# Mutating a minibinder against a bacterial methylated-DNA--protein-cysteine methyltransferase

The target is a bacterial methylated-DNA--protein-cysteine methyltransferase, a protein that repairs alkylated DNA. Its binding site is made of loops and adjoining helix residues.

Target sequence: MLFYQKEMTTPLGPMLATADEERLIRLDYGSASEKGELHENHIHSFIDKSPELIEKETKLLQETERQLKEYFNRERYSFSLPYKFYGTSFQKNIWEALVMEVPYGETITYKGLAESAGNRKAVRAVGGAMNKNPFSIVVPCHRVVGQNGKMTGYGGGVDKKVYLLNLETTL

Starting binder sequence: QEREYLKRLVEYNKKQYEELQALLKELKDSPSKNDREYRRTARRAARYERRYEKIKRKYKKSKR

Computed backbone of the complex, before any changes:
């Protein structure tokens, strides 16, 4: 299958987006040189054993970039993009719970998220799901904090998490 | 700038609340409705209502 890829400039540095004709497949912090293999390995594992990745701006990738710009300008508070989750049932439940239940400007603890996803015992597995987040920012793992608001672990670094939380919570 | 941001947040949170209230009405009228989905939607609606009220107060205070 053909997959289309674009590196996007943001206030947090480059982000790499990959999509097929219909859906966003991945969105990660980093350049194409840094994250291209991650995106290809994801497609290989879940979708197509022989993917062809092409650097090309599509309407979906343009829309993804537009929504990111609006978000960073504090003009957008949720995303409306076609995507699909690949992973274990637990991982998908976690990502869905984040998108549905943790609004712009709020946070949740790792324990609270495990409970919301139906398995209060799986706090360590929540950390694993956060590490495997397929859509940075769009799936808001930056809103997941430790006990007492402690900033621990974030893809791309804690500085990005702090930036996003400040962006969303300053009134 | 900051005041315009607060206004947009007030409007966004109000709209989210109203949409969830409409969904709650649909869920309540369904004869085979999942109580879990109803309670989950009710929690989300309550969360947006609290945010709407909090931000509305801040917006009104910023009117100067």
């Amino acid at each position: 299958m053909l997959f289309y890829q674009k590196e996007m400039t943001t206030p947090l540095g480059p982000m790499l987006a990959t999509a097929d004709e219909e859906r966003l497949i991945r969105l990660d912090y980093g350049s194409a040189s840094e994250k291209g293999e991650l995106h290809e390995n994801h497609i290989h594992s879940f979708i197509d054993k022989s993917p062809e990745l092409i650097e090309k701006e599509t309407k979906l990738l343009q829309e993804t970039e537009r929504q990111l710009k609006e978000y960073f300008n504090r003009e957008r508070y949720s995303f409306s993009l076609p995507y699909k989750f690949y992973g274990t049932s637990f991982q998908k439940n976690i990502w869905e719970a984040l998108v549905m239940e943790v609004p712009y400007g709020e946070t949740i603890t790792y324990k609270g998220l495990a409970e919301s996803a139906g398995n209060r015992k799986a706090v360590r597995a929540v950390g694993g799901a956060m590490n495997k987040n397929p859509f940075s920012i769009v799936v808001p793992c930056h809103r997941v904090v430790g006990q007492n608001g402690k900033m621990t672990g974030y893809g791309g670094g804690v500085d990005k998490k702090v930036y996003l939380l400040n962006l969303e919570t300053t009134l | 700038q900051e005041r315009e941001y607060l206004k947009r947040l007030v409007e966004y949170n109000k709209k989210q609340y109203e949409e969830l209230q409409a969904l709650l009405k649909e869920l309540k009228d369904s004869p085979s409705k999942n109580d879990r989905e109803y309670r989950r939607t009710a929690r989300r609606a309550a969360r947006y209502e609290r945010r709407y009220e909090k931000i509305k107060r801040k917006y009104k205070k910023s009117k100067r």

The binder has 64 residues and uses two helices. Helix 1 lies against target R74, Y77, S78 and Y104, while helix 2 crosses target P103 and the acidic E101 and E106. All structures are generated by a model, and effects on binding are predicted by scoring them, not measured. Each mutant is made from the best design so far and compared with it.

## R47→K and I55→V

On binder helix 2, R47 hydrogen-bonds to the backbone of target E101 and rests on P103, while I55 has no lasting contact. The mutant is far inferior by the score and is dropped. The model cannot place it reliably, so there are no contacts to show which mutation is responsible.

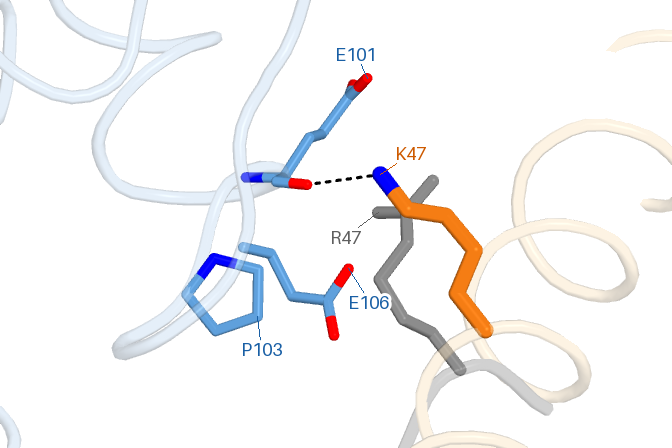
R47→K near target E101, P103 and E106, with the old side chain gray, the new one orange and target residues blue. Here and below, any dashes link polar atoms that lie close in one sampled model; the discussion ignores those that don't recur across predictions.

## Y12→N

Binder Y12, in helix 1, lies against target Y77 and hydrogen-bonds to S78. Asparagine is predicted to impair binding severely, and tyrosine stays. No dependable complex emerges. Asparagine can form hydrogen bonds, but it is probably too short to replace a ring that covers one target residue while reaching the next.

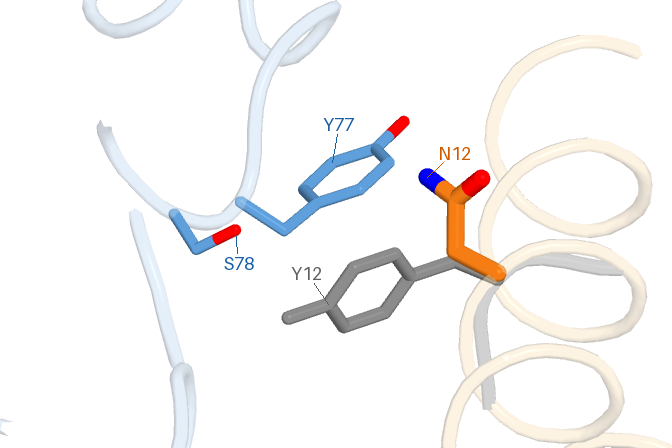
Y12→N overlaid on the earlier pose, beside target Y77 and S78.

## E2→V, Y5→K, R8→W and R47→K

In binder helix 1, E2 grazes target L171, Y5 sits among target R74, Y77 and Y104, and R8 hydrogen-bonds to target Y77 and the R74 backbone. Binder R47 meets target E101 and P103. This mutant is expected to be a much weaker binder and is discarded. Its placement is uncertain. Putting a charge where the Y5 ring meets two target tyrosines is a plausible cause, though no mutation is isolated.

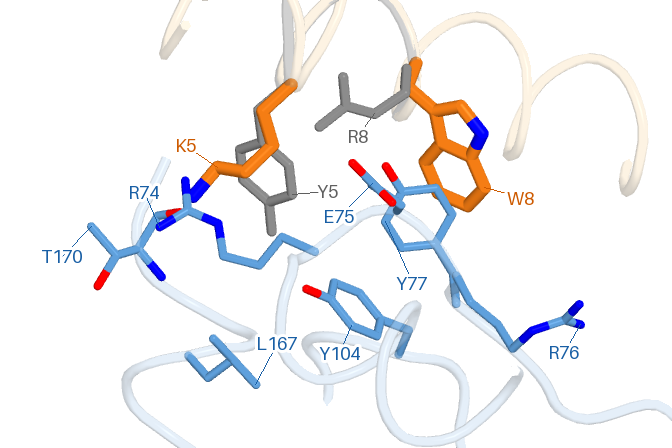
Y5→K and R8→W overlaid on the earlier pose, near target R74, Y77 and Y104.

## R44→M

Binder R44, in helix 2, touches target M100 and hydrogen-bonds to its backbone. Methionine is predicted to improve binding and is carried forward. M44 lies against target E101 and P103. A flexible nonpolar side chain probably suits the proline ring well enough to outweigh the lost hydrogen bond, and it may also ease charge crowding on this arginine-rich helix.

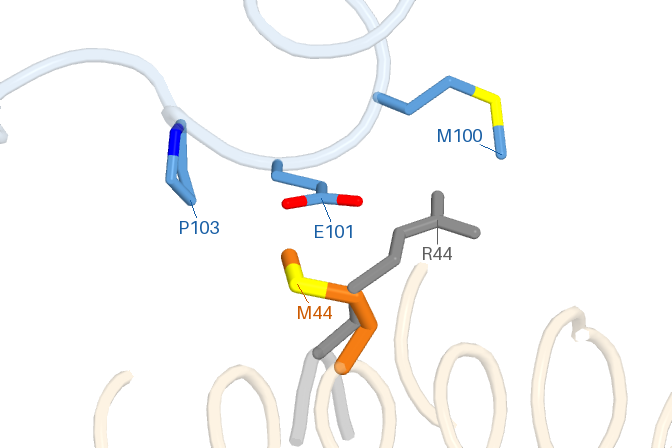
R44→M with target M100, E101 and P103.

## Y48→E

One turn further along helix 2, binder Y48 rests on target P103. By the score, glutamate is greatly inferior, so Y48 remains. The model finds no convincing bound arrangement. Aromatic rings pack well against proline, whereas glutamate likely gives up that packing and brings negative charge to an already acidic patch.

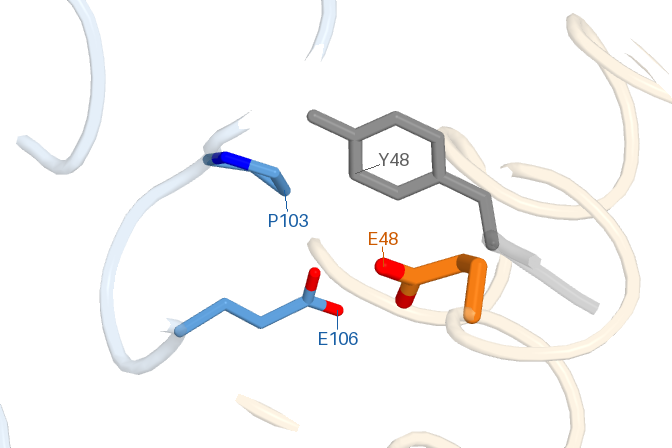
Y48→E with target P103 and E106.

## R8→N

Binder R8 lies along target Y77 and hydrogen-bonds to both Y77 and the R74 backbone. Predicted binding is essentially unchanged with asparagine, and R8 is retained. N8 still touches target Y77, but the arginine's hydrogen bonds disappear, as does the one from binder Y12 to target S78. These bonds seem to add little, perhaps because water can satisfy the same groups.

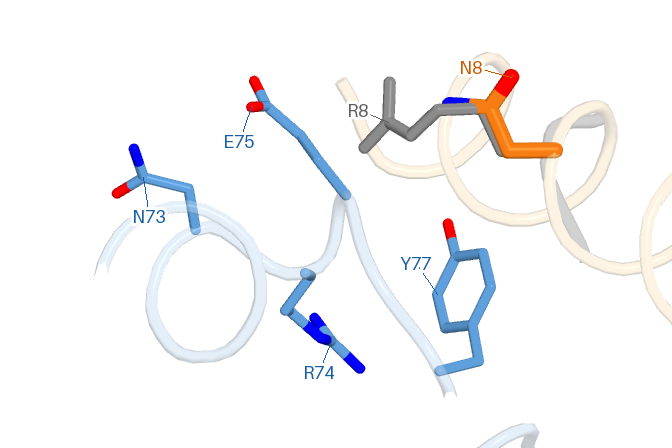
R8→N with target N73, R74, E75 and Y77.

## E2→R and R47→K

Binder E2 only brushes target L171. Binder R47 now forms a salt bridge with target E106, besides touching P103 and bonding to the E101 backbone. The pair is superior by the score, and both mutations enter the best design so far.

R2 hydrogen-bonds to the backbone of target T170, while K47 keeps the P103 contact and the E106 salt bridge. Neither mutation can be credited alone. Lysine is evidently acceptable at position 47 here, which suggests that its earlier failures involved the accompanying mutations or the different background.

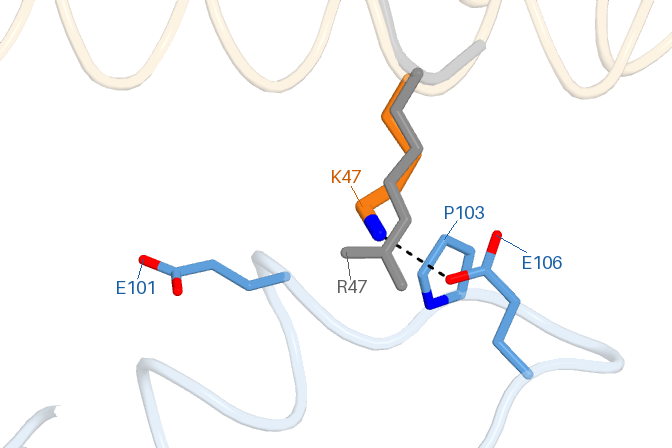
R47→K with target E101, P103 and E106.

## R51→L

Binder R51, in helix 2, lies against target P103 and E106, hydrogen-bonds to the Y104 backbone and forms a salt bridge with E106. A much weaker binder is expected with leucine, which is not kept. The mutant has no reliable position on the target. Leucine can supply neither polar interaction, and their loss is the likely cost.

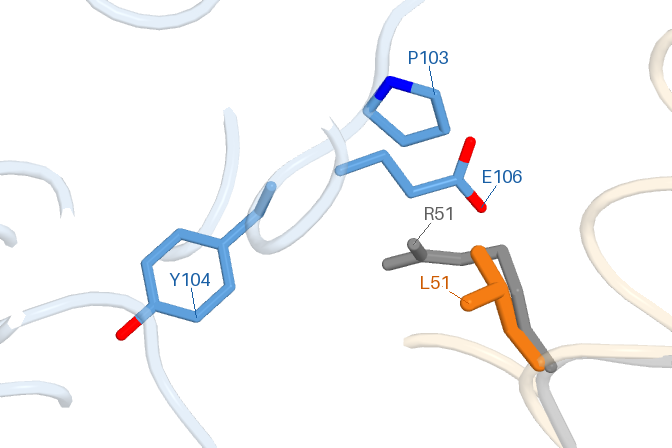
R51→L overlaid on the earlier pose, beside target P103, Y104 and E106.

## R2→M and R51→H

Binder R2 bonds to the backbone of target T170, and binder R51 links target P103, Y104 and E106. Together the mutations are predicted to impair binding greatly, so both arginines stay. The model does not settle on a complex. Histidine is shorter than arginine and mostly uncharged, so it may share leucine's shortcoming, although R2→M could also contribute.

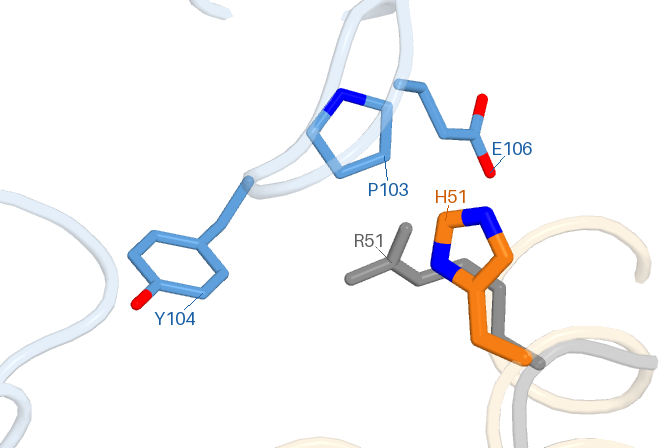
R51→H overlaid on the earlier pose, beside target P103, Y104 and E106.

## L9→A

Binder L9, in helix 1, nestles against target Y77 and Y104. The alanine mutant comes out far inferior by the score and is set aside. No trustworthy bound structure results. A single methyl group probably leaves a gap beside the two rings, removing nonpolar packing from the middle of this helix's contact patch.

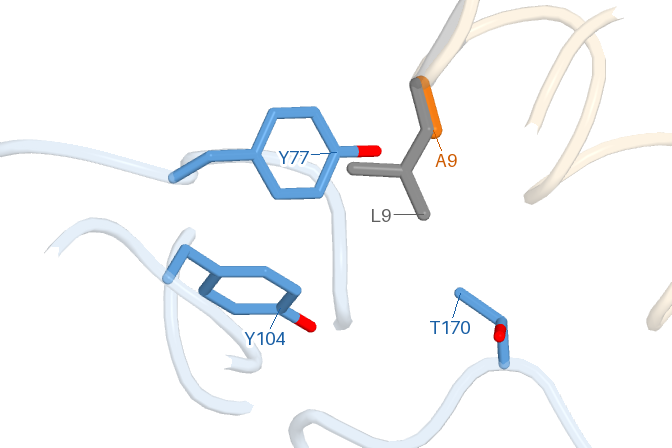
L9→A overlaid on the earlier pose, near target Y77, Y104 and T170.

## K15→R, L23→R, S30→D and R36→F

Binder K15 and L23 are in helix 1, S30 is in the connecting loop, and R36 is in helix 2. None touches the target consistently. The mutant is expected to be a stronger binder, and all four mutations are carried forward.

The new residues make no lasting contact either. Elsewhere, binder Y5 and K58 gain contact with target L171, while binder R2 and L6 lose their interactions with target T170, and Y5 loses a bond to the target T169 backbone. These shifts do not clearly explain the gain, which may come indirectly through the binder's fold.

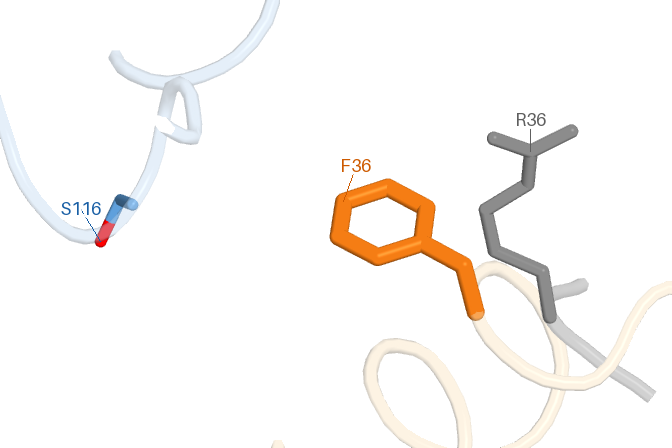
R36→F with target S116.

## R2→K, Y5→W, D30→S and R51→L

Binder R2 now rests on target L171, and binder Y5 touches target R74, Y77 and L171 while hydrogen-bonding to Y104. D30 in the binder loop has no regular partner, and R51 engages target P103, Y104 and E106. The combination is predicted to impair binding and is not adopted.

W5 keeps the Y104 bond and spreads onto target E168, T169 and T170, while K2 scarcely reaches T170. L51 touches target P103 and E106, but the salt bridges to E106 from binder positions 47 and 51 are both gone. That loss may outweigh the wider tryptophan contact.

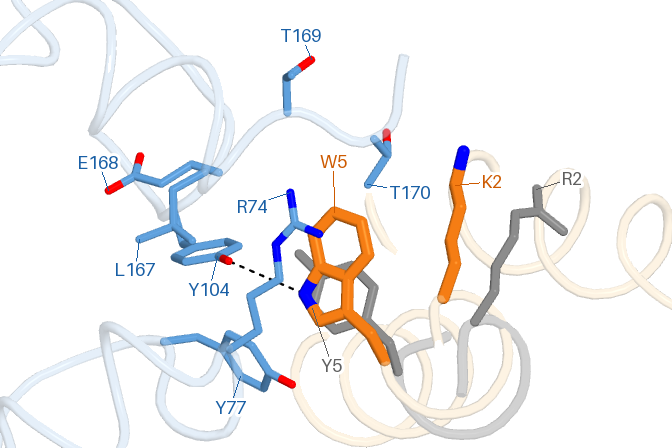
Y5→W and R2→K with target R74, Y77, Y104 and L167 to T170.

## R2→E and Y5→F

Binder R2 contacts target L171, and binder Y5 combines ring packing with a hydrogen bond to target Y104. By the score this mutant is inferior, leaving the best design so far unchanged. E2 forms a salt bridge with target R74, and F5 touches target R74, Y77, Y104 and T170 without the hydrogen bond. The missing hydroxyl may matter, but its effect cannot be separated from the charge reversal at position 2.

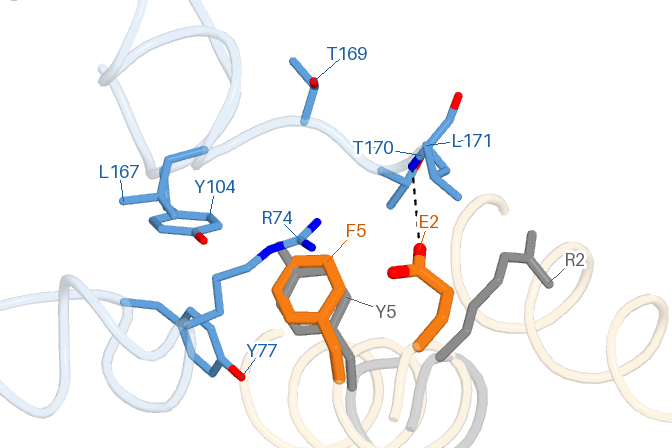
Y5→F and R2→E with target R74, Y77, Y104, T170 and L171.

## R8→N in the updated binder

Binder R8 now lies against target E75 as well as Y77, and still bonds to Y77 and the R74 backbone. The mutant is expected to bind about equally well, and R8 stays. N8 keeps only the contact with target Y77. The same result in two backgrounds supports the inference that this position's hydrogen bonds are dispensable.

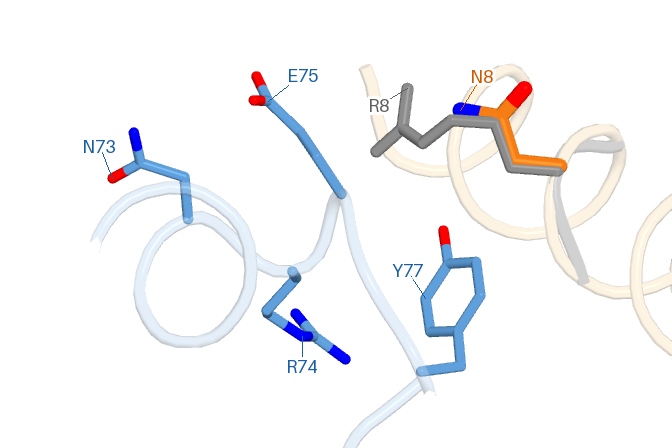
R8→N beside target N73, R74, E75 and Y77.

## R2→M, Y5→W, R8→E and Y48→A

Between them, binder R2, Y5 and R8 cover target R74, E75, Y77, Y104 and L171, while binder Y48 sits on target P103. Predicted binding is sharply impaired, and the mutations are dropped. The complex cannot be modelled with confidence. Removing the ring at position 48 is a likely contributor, given the Y48→E result, and binder E8 might also repel target E75.

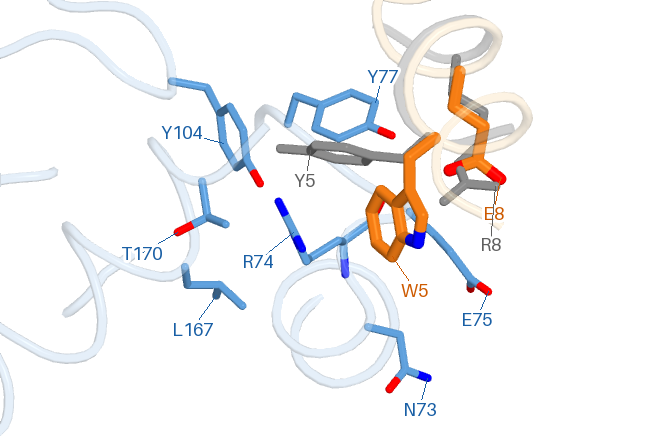
Y5→W and R8→E overlaid on the earlier pose, near target R74, E75, Y77 and Y104.

## R2→N, Y12→H, R40→E and Y48→F

In binder helix 1, R2 touches target L171 and Y12 meets target Y77 and S78. In helix 2, R40 forms a salt bridge with target E101 and Y48 covers target P103. The mutant is far inferior by the score and is not kept.

It docks differently: N2 has no stable contact, H12 moves to target M100 and P103, E40 to target S80, L81 and P82, and F48 to target M100. Repulsion between binder E40 and target E101, along with the smaller ring at position 12, may disfavor the original arrangement.

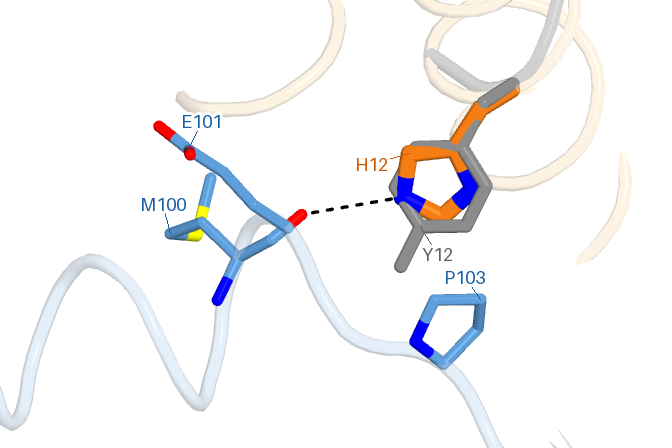
Y12→H with the old binder overlaid on the new pose, near target M100, E101 and P103.

## The final design

The best design overall carries E2→R, K15→R, L23→R, S30→D, R36→F, R44→M and R47→K. It is far superior to the starting design by the score, and its interface is modelled with confidence.

Final sequence: QRREYLKRLVEYNKRQYEELQARLKELKDDPSKNDFEYRRTARMAAKYERRYEKIKRKYKKSKR

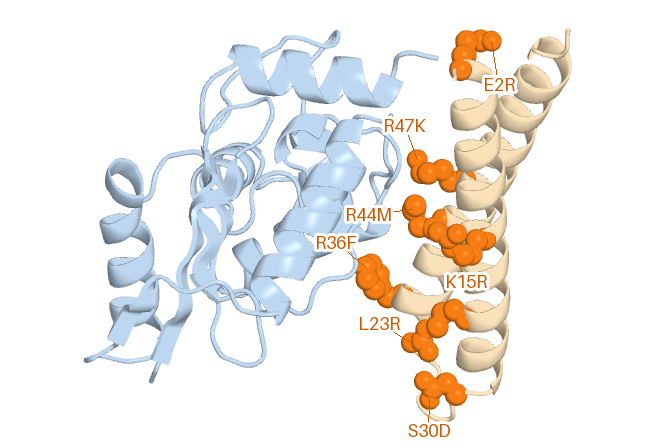
The final complex, with the target pale blue, the binder pale orange and side chains that differ from the start as orange spheres.

## What this target wants from a binder

The predictions favor bulky aromatic or nonpolar side chains on two patches. Target Y77 and Y104 take binder Y5, L9 and Y12, and target P103 takes binder M44 and Y48. Single mutations support the choices at positions 9, 12, 44 and 48, whereas the case for Y5 rests on combined mutations.

Around the proline, the predictions favor long, positively charged side chains: binder R40 and R43 pair with target E101, and binder K47 and R51 with target E106. The evidence is clearest for R51, which also bonds to the target backbone. Binder position 8 accepts arginine or asparagine, and positions outside the interface are worth varying.

The changes to avoid, as modelled, are shrinking binder L9 or Y12, removing the ring at 48, replacing the arginine at 51, and probably pointing acidic side chains toward target E101 or E106.